Mutational analysis of a minibinder against a barstar domain-containing protein

The target is a barstar (barnase inhibitor) domain-containing protein from Pseudomonadota.

Target sequence, possibly a single domain of the protein: MKIITLSIDFKEINNAAGFHDKFKQLFGFPDFYGNNFHAFIDCLTSLRIPEEGMTSINIKQNEYILLEVNNINQLPDNLKHDFLLSIQEVNSRSILFGEKASILLLLCKS

Starting 69-residue minibinder: MEDIKELLEIFEKYKDKGAKKIIKFTPEKEPGRFNLSPIYIKNGEIIEETEKPFSFTFEEVLEIIKKFL

In silico complex, binder last:
Amino acid sequence: MKIITLSIDFKEINNAAGFHDKFKQLFGFPDFYGNNFHAFIDCLTSLRIPEEGMTSINIKQNEYILLEVNNINQLPDNLKHDFLLSIQEVNSRSILFGEKASILLLLCKS
Amino acid sequence: MEDIKELLEIFEKYKDKGAKKIIKFTPEKEPGRFNLSPIYIKNGEIIEETEKPFSFTFEEVLEIIKKFL
Repeated sequence: MKIITLSIDFKEINNAAGFHDKFKQLFGFPDFYGNNFHAFIDCLTSLRIPEEGMTSINIKQNEYILLEVNNINQLPDNLKHDFLLSIQEVNSRSILFGEKASILLLLCKS
Repeated sequence: MEDIKELLEIFEKYKDKGAKKIIKFTPEKEPGRFNLSPIYIKNGEIIEETEKPFSFTFEEVLEIIKKFL
């Protein structure tokens, strides 16, 4: 089993546009990424389906993304809510497909 | 509230064994709730300590985040 560690820092992210730009860069979402949480969920649901070309980072069946989350308290509550709910939905879709959860969150202070 | 205390005690119990404050969000059957499991990594393996995940409101999740940091 392999753990692929990624890191995101929410310091100075104050709106949805900044949030989606950071994740687009981190995971390599396509240029047509719609900058919304529906697109966010769809792209991350394809982490184990590299042929869909929705991310530059892909994981195998027995692998996880460990996402280090820095400064989550600085993220506005509406984005924090939508972010966490979206991660839950991504993991739910993976489990529905007979896989394991894709993304684990490590909460860090800077 | 008692479930938040239990979650935090699990993280405290394992901090000296290299455990990190790692959370897995999983399916929740009740709309608007968050279903999470504490995770630690030992020898490259994922280990879940609880038999079933905890279920929290968003307000409770916010409290957990503040207590983790």

All structures and outcomes described here are computed predictions, and none has been checked by experiment.

Trial 1 combines p.Gly18Lys and p.Lys24Leu in the starting binder, and the prediction marks the result as probably a better binder. Loop position 18 makes no stable target contact with either side chain. In strand 1, Lys24 lies against target Ala101 and Leu104, whereas Leu24 keeps only Leu104, where binder Ile39 also takes over from Ile22. Leucine plausibly suits this nonpolar neighbour better than lysine does, although neither mutation can be credited alone. Both are carried forward in the current lead.

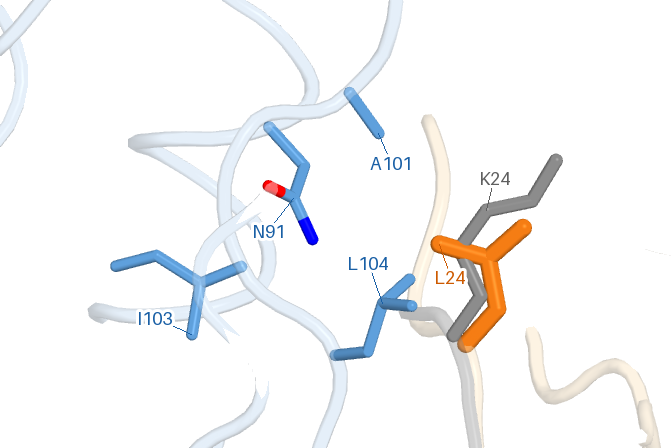
Binder mutation p.Lys24Leu, with the old side chain in gray, the new one in orange, and target Asn91, Ala101, Ile103 and Leu104 in blue. In every panel, a dashed line is a polar contact in that particular model; some don't hold up in repeat predictions, and the text doesn't count them.

With p.Phe34Ala in place in trial 2, the binder is predicted to fall far short of the current lead. Phe34, in strand 2, rests on target His81, Leu84 and Leu85, while alanine only grazes target Gln88. Binder Phe58 and Leu62 pick up contacts with that patch, but binder Asn35 loses its backbone hydrogen bond to Gln88. A methyl group appears too small to cover this largely hydrophobic helix face, and Phe34 is retained.

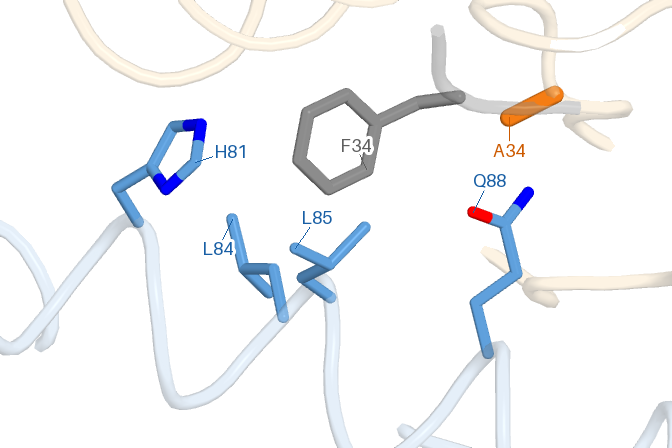
Binder mutation p.Phe34Ala beside target His81, Leu84, Leu85 and Gln88.

In trial 3, p.Phe54Lys makes predicted binding much weaker and is discarded. Neither side chain at this strand 4 position has a lasting contact with the target, so the interface does not explain the result. The phenylalanine may instead support the binder's own fold.

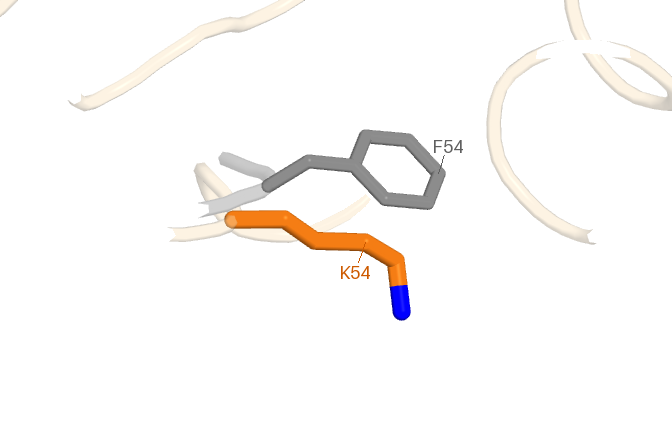
Binder mutation p.Phe54Lys, with no target residue near enough to draw.

Trial 4 evaluates p.Leu62Asn with p.Ile65Asp, and the computed verdict is strongly detrimental. In helix 2 of the current lead, Leu62 meets target Asp77 and Lys80, and Ile65 meets target Ile72. The variant cannot be placed reliably on the target, so its contacts are unknown. Making this nonpolar face polar could disturb both docking and folding, and neither mutation is kept.

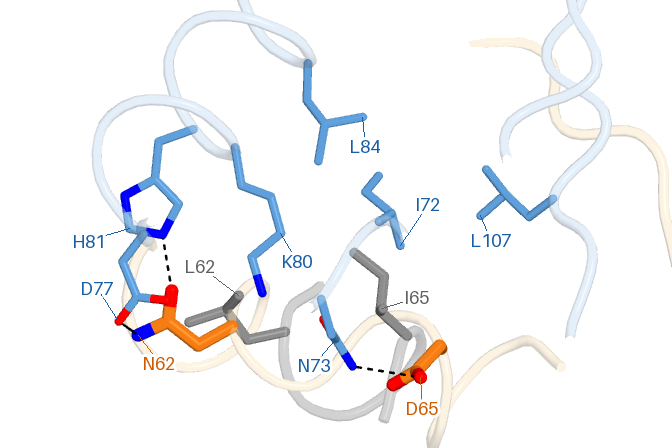
Binder mutations p.Leu62Asn and p.Ile65Asp, with target residues including Ile72, Asp77 and Lys80.

The trial 5 pair, p.Lys21Tyr and p.Arg33Phe, probably gives a worse binder according to the prediction. Lys21 in strand 1 only brushes target Leu105, Leu106 and Leu107, whereas tyrosine settles against target Leu106 and Lys109. At binder loop position 33, a backbone hydrogen bond to target Gln88 gives way to a marginal contact. Either mutation could be responsible, and both are dropped.

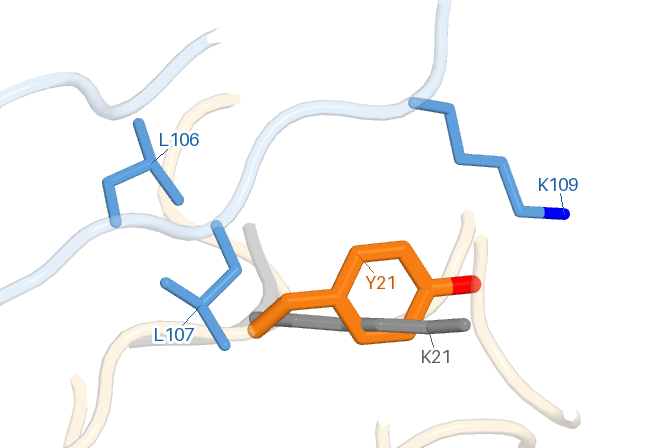
Binder mutation p.Lys21Tyr beside target Leu106, Leu107 and Lys109.

Carrying p.Ile22Val in trial 6, the binder is expected to underperform the current lead. This strand 1 residue keeps its contact with target Leu66 and adds target Leu106, while binder Ile46 loses target Leu104. Valine is one carbon smaller and may fill the space among these leucines less completely, despite touching another of them. Ile22 stays.

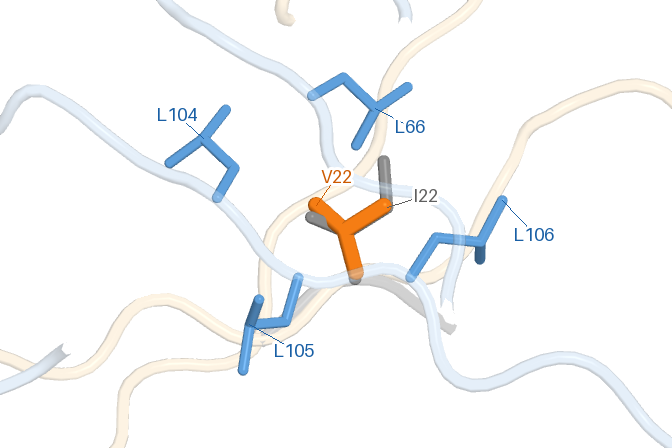
Binder mutation p.Ile22Val among target Leu66, Leu104, Leu105 and Leu106.

In trial 7, p.Pro27Lys leaves modelled binding about the same. The loop proline lies against target Ser92 and Ile95. Lysine keeps Ser92, exchanges Ile95 for Gln88 and forms a salt bridge with target Glu89. Elsewhere, binder Ile22 regains target Leu104 and binder Phe25 loses target Leu84. The gains and losses seem to cancel, and the current lead is unchanged.

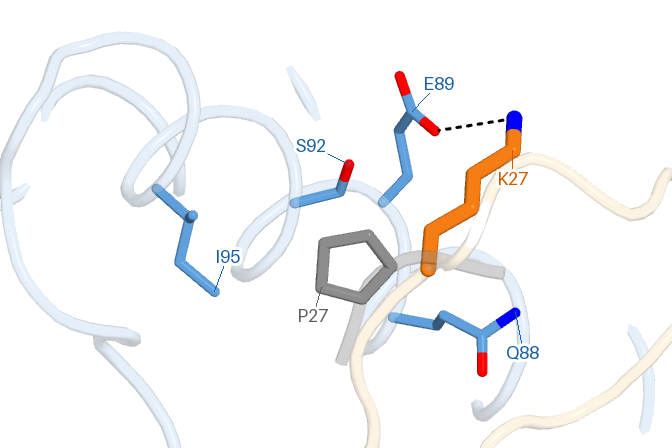
Binder mutation p.Pro27Lys with target Gln88, Glu89, Ser92 and Ile95.

Trial 8 assesses p.Arg33Gln, which is predicted to be detrimental and is not adopted. Both residues make the same backbone hydrogen bond to target Gln88, so the contacts offer no explanation. Arginine's charge or length may contribute indirectly, which would also be consistent with the phenylalanine variant in trial 5.

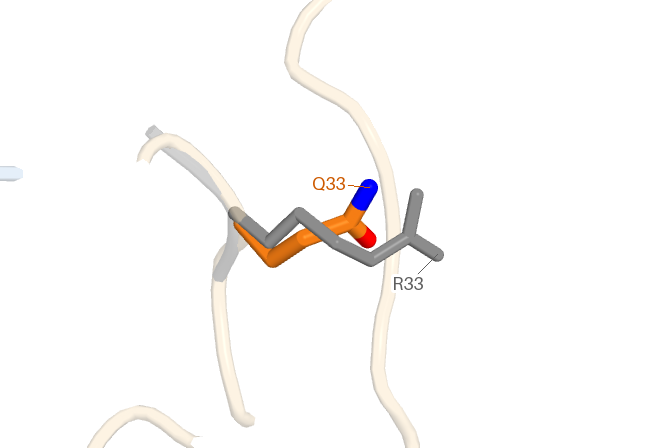
Binder mutation p.Arg33Gln, with no target residue close enough to be shown.

For p.Lys21Glu, in trial 9, the prediction is a much worse binder, and lysine is retained. Glutamate, like lysine, only skims target Leu106 and Leu107, and the faint contact with target Leu105 disappears. So small a difference hardly accounts for the result. Both replacements tried here remove a positive charge, which suggests an electrostatic role within the binder or at longer range.

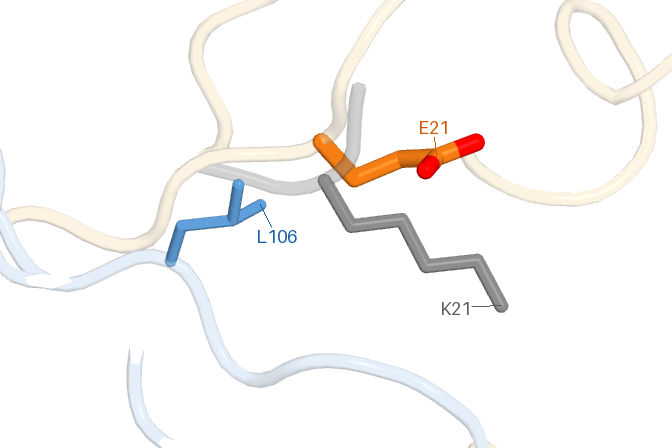
Binder mutation p.Lys21Glu near target Leu106.

With p.Asn35Gln and p.Leu62Ile in trial 10, the binder is computed to trail the current lead. Position 35 in strand 2 loses its backbone hydrogen bond to target Gln88, and position 62 moves from target Asp77 and Lys80 to His81. Strand 1 also rearranges: among other shifts, binder Ile22 and Ile23 lose target Leu66 and Leu107, respectively, and binder Leu24 moves from target Leu104 to Leu105. Even conservative mutations can apparently unsettle distant packing, and the pair is set aside.

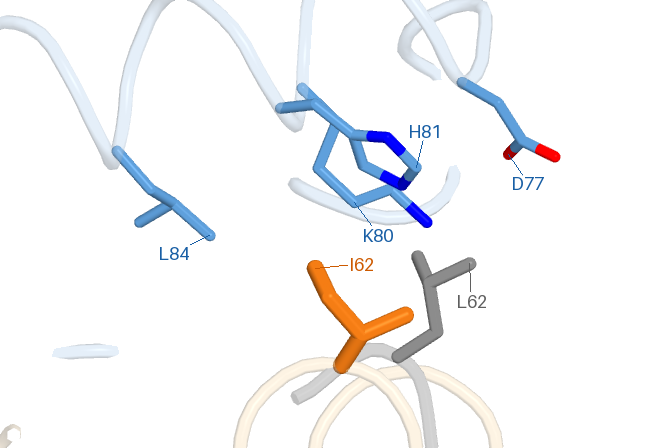
Binder mutation p.Leu62Ile beside target Asp77, Lys80, His81 and Leu84.

In trial 11, p.Phe25Leu and p.Gly44Glu together weaken predicted binding. Phe25 in strand 1 contacts target Leu84, Gln88 and Leu105. Leucine trades Leu105 for Ile87 and preserves the backbone hydrogen bond to target Asn91. Binder loop position 44 remains peripheral, grazing target Ile3 instead of Met1. The aromatic ring may be better at spanning the target's helix and strand, although its effect is not isolated. Neither mutation is kept.

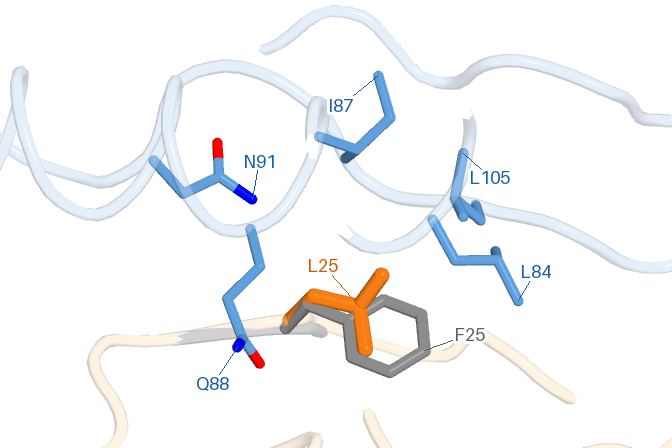
Binder mutation p.Phe25Leu with target Leu84, Ile87, Gln88, Asn91 and Leu105.

Trial 12 examines p.Pro27Glu with p.Phe34Tyr, and the modelled effect is detrimental. Glu27 makes a backbone hydrogen bond to target Ser92 but brings its negative charge close to target Glu89, while binder Thr26 takes over the contact with target Ile95. Tyr34 lies on target Leu85 and Gln88, giving up His81 and Leu84. Charge repulsion, a displaced ring or both could explain the loss, and the current lead stands.

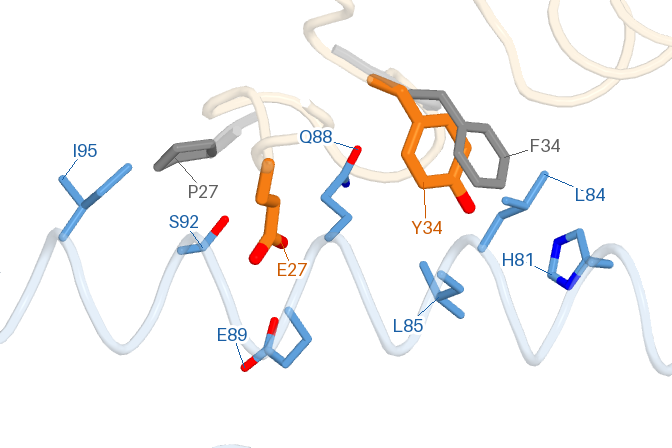
Binder mutations p.Pro27Glu and p.Phe34Tyr, with target residues including Leu84, Leu85, Gln88, Glu89 and Ser92.

Trial 13 pairs p.Phe34Tyr with p.Leu62Lys, yielding what is expected to be a much worse binder. No dependable arrangement of the complex emerges, so the fate of the contacts with target Asp77, Lys80, His81, Leu84 and Leu85 is unknown. Because Tyr34 is compatible with a defined complex in trial 12, suspicion falls on the charge at binder position 62 or on the combination. Both mutations are discarded.

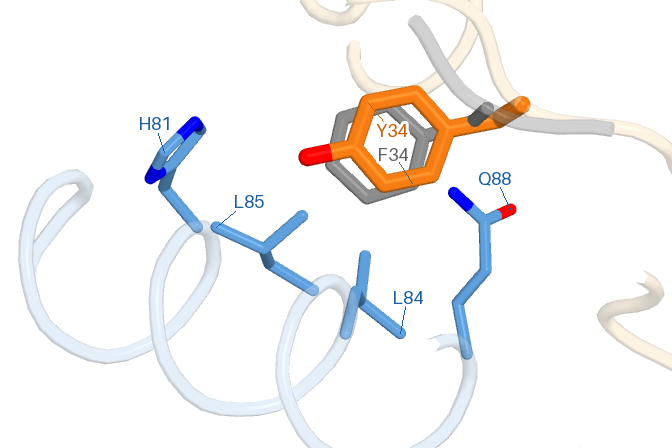
Binder mutation p.Phe34Tyr with target His81, Leu84, Leu85 and Gln88.

With p.Phe34Ile and p.Leu69Phe in trial 14, the binder is predicted to perform far below the current lead. Ile34 contacts target Leu85 and Gln88 but no longer His81 or Leu84. At the binder's C terminus, Phe69 retains target Leu107 and adds a backbone hydrogen bond to target Ser110. The pair is rejected. Although the two effects are not separated, alanine, tyrosine and isoleucine at position 34 all lose target Leu84, suggesting that the shape of phenylalanine matters.

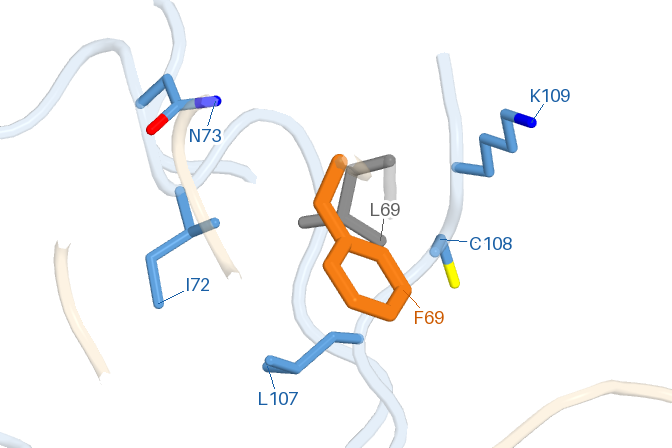
Binder mutation p.Leu69Phe near target Ile72, Asn73, Leu107, Cys108 and Lys109.

In trial 15, p.Ile23Phe and p.Leu69Thr make computed binding weaker. Phe23 preserves both the main-chain pairing of strand 1 with target Leu105 and the contact with target Leu107. Thr69 also keeps Leu107 and adds hydrogen bonds to target Asn73 and the Ser110 backbone. These contacts do not explain the decline, although the larger ring may fit less well, and exposed hydrogen bonds often gain little over those to water. Neither mutation is retained.

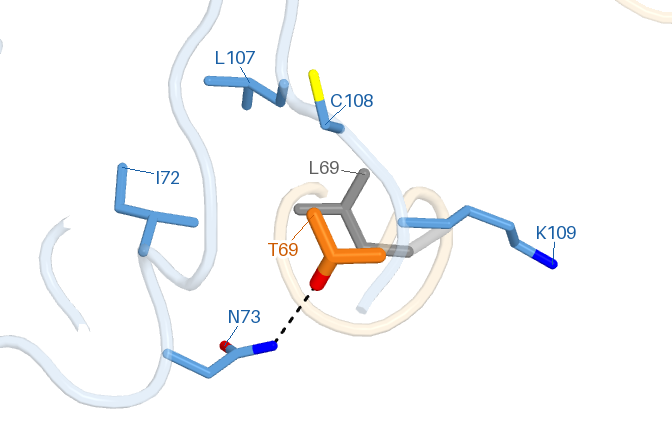
Binder mutation p.Leu69Thr near target Ile72, Asn73, Leu107, Cys108 and Lys109.

Trial 16 tests p.Pro38Glu, and the predicted verdict is beneficial. Position 38, in strand 2, has no persistent target contact before or after. However, binder Ala19 now lies against target Lys109 and forms a main-chain hydrogen bond with it, and binder Lys20 reaches target Cys108. Binder Phe34, Ile39 and Ile41 lose target His81, Leu104 and Ile3, respectively. Proline lacks an amide hydrogen and fits poorly in strands, so its removal may let the sheet pair further along the target. The mutation joins p.Gly18Lys and p.Lys24Leu in the current lead.

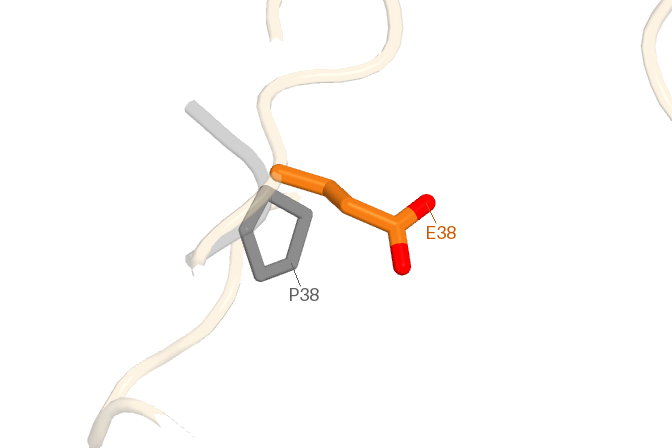
Binder mutation p.Pro38Glu, with no target residue within drawing range.

The trial 17 combination, p.Ile23Val and p.Phe58Tyr, is modelled as a much worse binder and is dropped. In the current lead, Ile23 pairs with target Leu105 and touches Leu107, while Phe58 in helix 2 sits against target Asp77, Lys80 and His81. The variant's position on the target is too uncertain to assign contacts. A small cavity at position 23 or a buried hydroxyl at position 58 are possible causes.

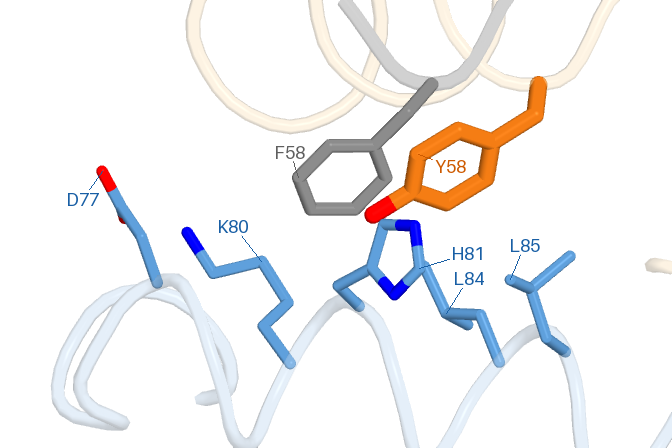
Binder mutation p.Phe58Tyr with target Asp77, Lys80, His81, Leu84 and Leu85.

With p.Pro27Arg in trial 18, the binder is expected to lag far behind the current lead, so proline stays. Packing against target Ser92 and Ile95 gives way to glancing contacts with Gln88 and Ser92, although binder Phe34 regains target His81. Unlike lysine in trial 7, which was tested on an earlier lead, arginine forms no salt bridge with target Glu89. It may therefore surrender the proline's contacts with little in return.

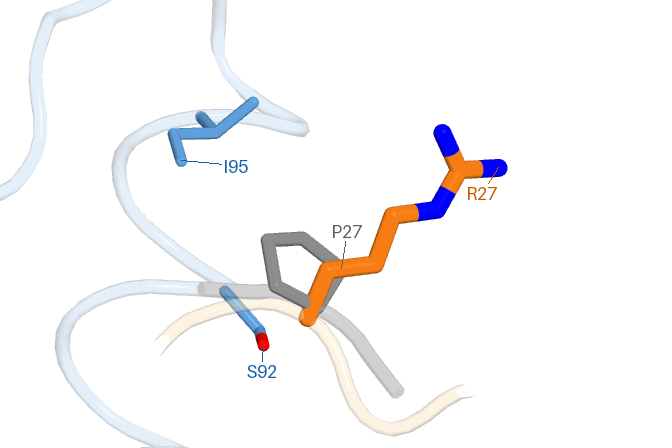
Binder mutation p.Pro27Arg beside target Ser92 and Ile95.

The best design overall is that of trial 16, carrying p.Gly18Lys, p.Lys24Leu and p.Pro38Glu. It is predicted to be a far better binder than the starting design, and its interface is modelled with confidence.

Final sequence: MEDIKELLEIFEKYKDKKAKKIILFTPEKEPGRFNLSEIYIKNGEIIEETEKPFSFTFEEVLEIIKKFL

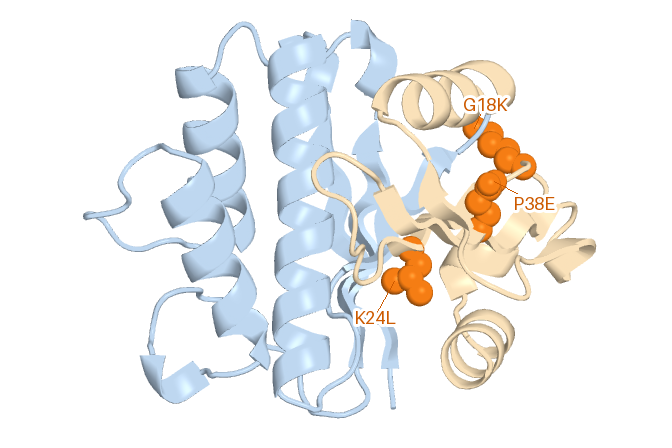
The final complex, with the target in pale blue, the binder in pale orange and the side chains introduced by p.Gly18Lys, p.Lys24Leu and p.Pro38Glu as orange spheres.

Against this target, the predictions favor a binder that pairs with the C-terminal strand and covers the neighbouring hydrophobic surface. Binder Ala19, Lys21 and Ile23 form main-chain hydrogen bonds with target Lys109, Leu107 and Leu105, respectively. Aliphatic side chains at binder positions 22 to 24 cover target Leu66, Leu104 and Leu107, with binder Ile65 and Phe68 also meeting Leu107. Binder helix 1 adds nonpolar contacts around target Ile3 and Tyr64, and binder Asp3 and Lys13 form salt bridges with target Lys100 and Glu68, although no trial probes these N-terminal positions.

Along the target helix from Asp77 to Ile95, the predictions favor phenylalanine at binder position 34 and, on the weaker evidence of paired mutations, phenylalanine at 25 and 58, asparagine at 35 and leucine at 62. Position 27 suits proline and tolerates a lysine that reaches target Glu89. Side chains with little direct contact also matter, with binder Lys21, Arg33, Glu38 and Phe54 each preferred to the alternatives tried. The predictions argue against shrinking the hydrophobic anchors, placing polar residues on the contact face of helix 2, reversing the charge at position 21, or using arginine at 27 or proline at 38. Added contacts alone do not reliably signal stronger predicted binding.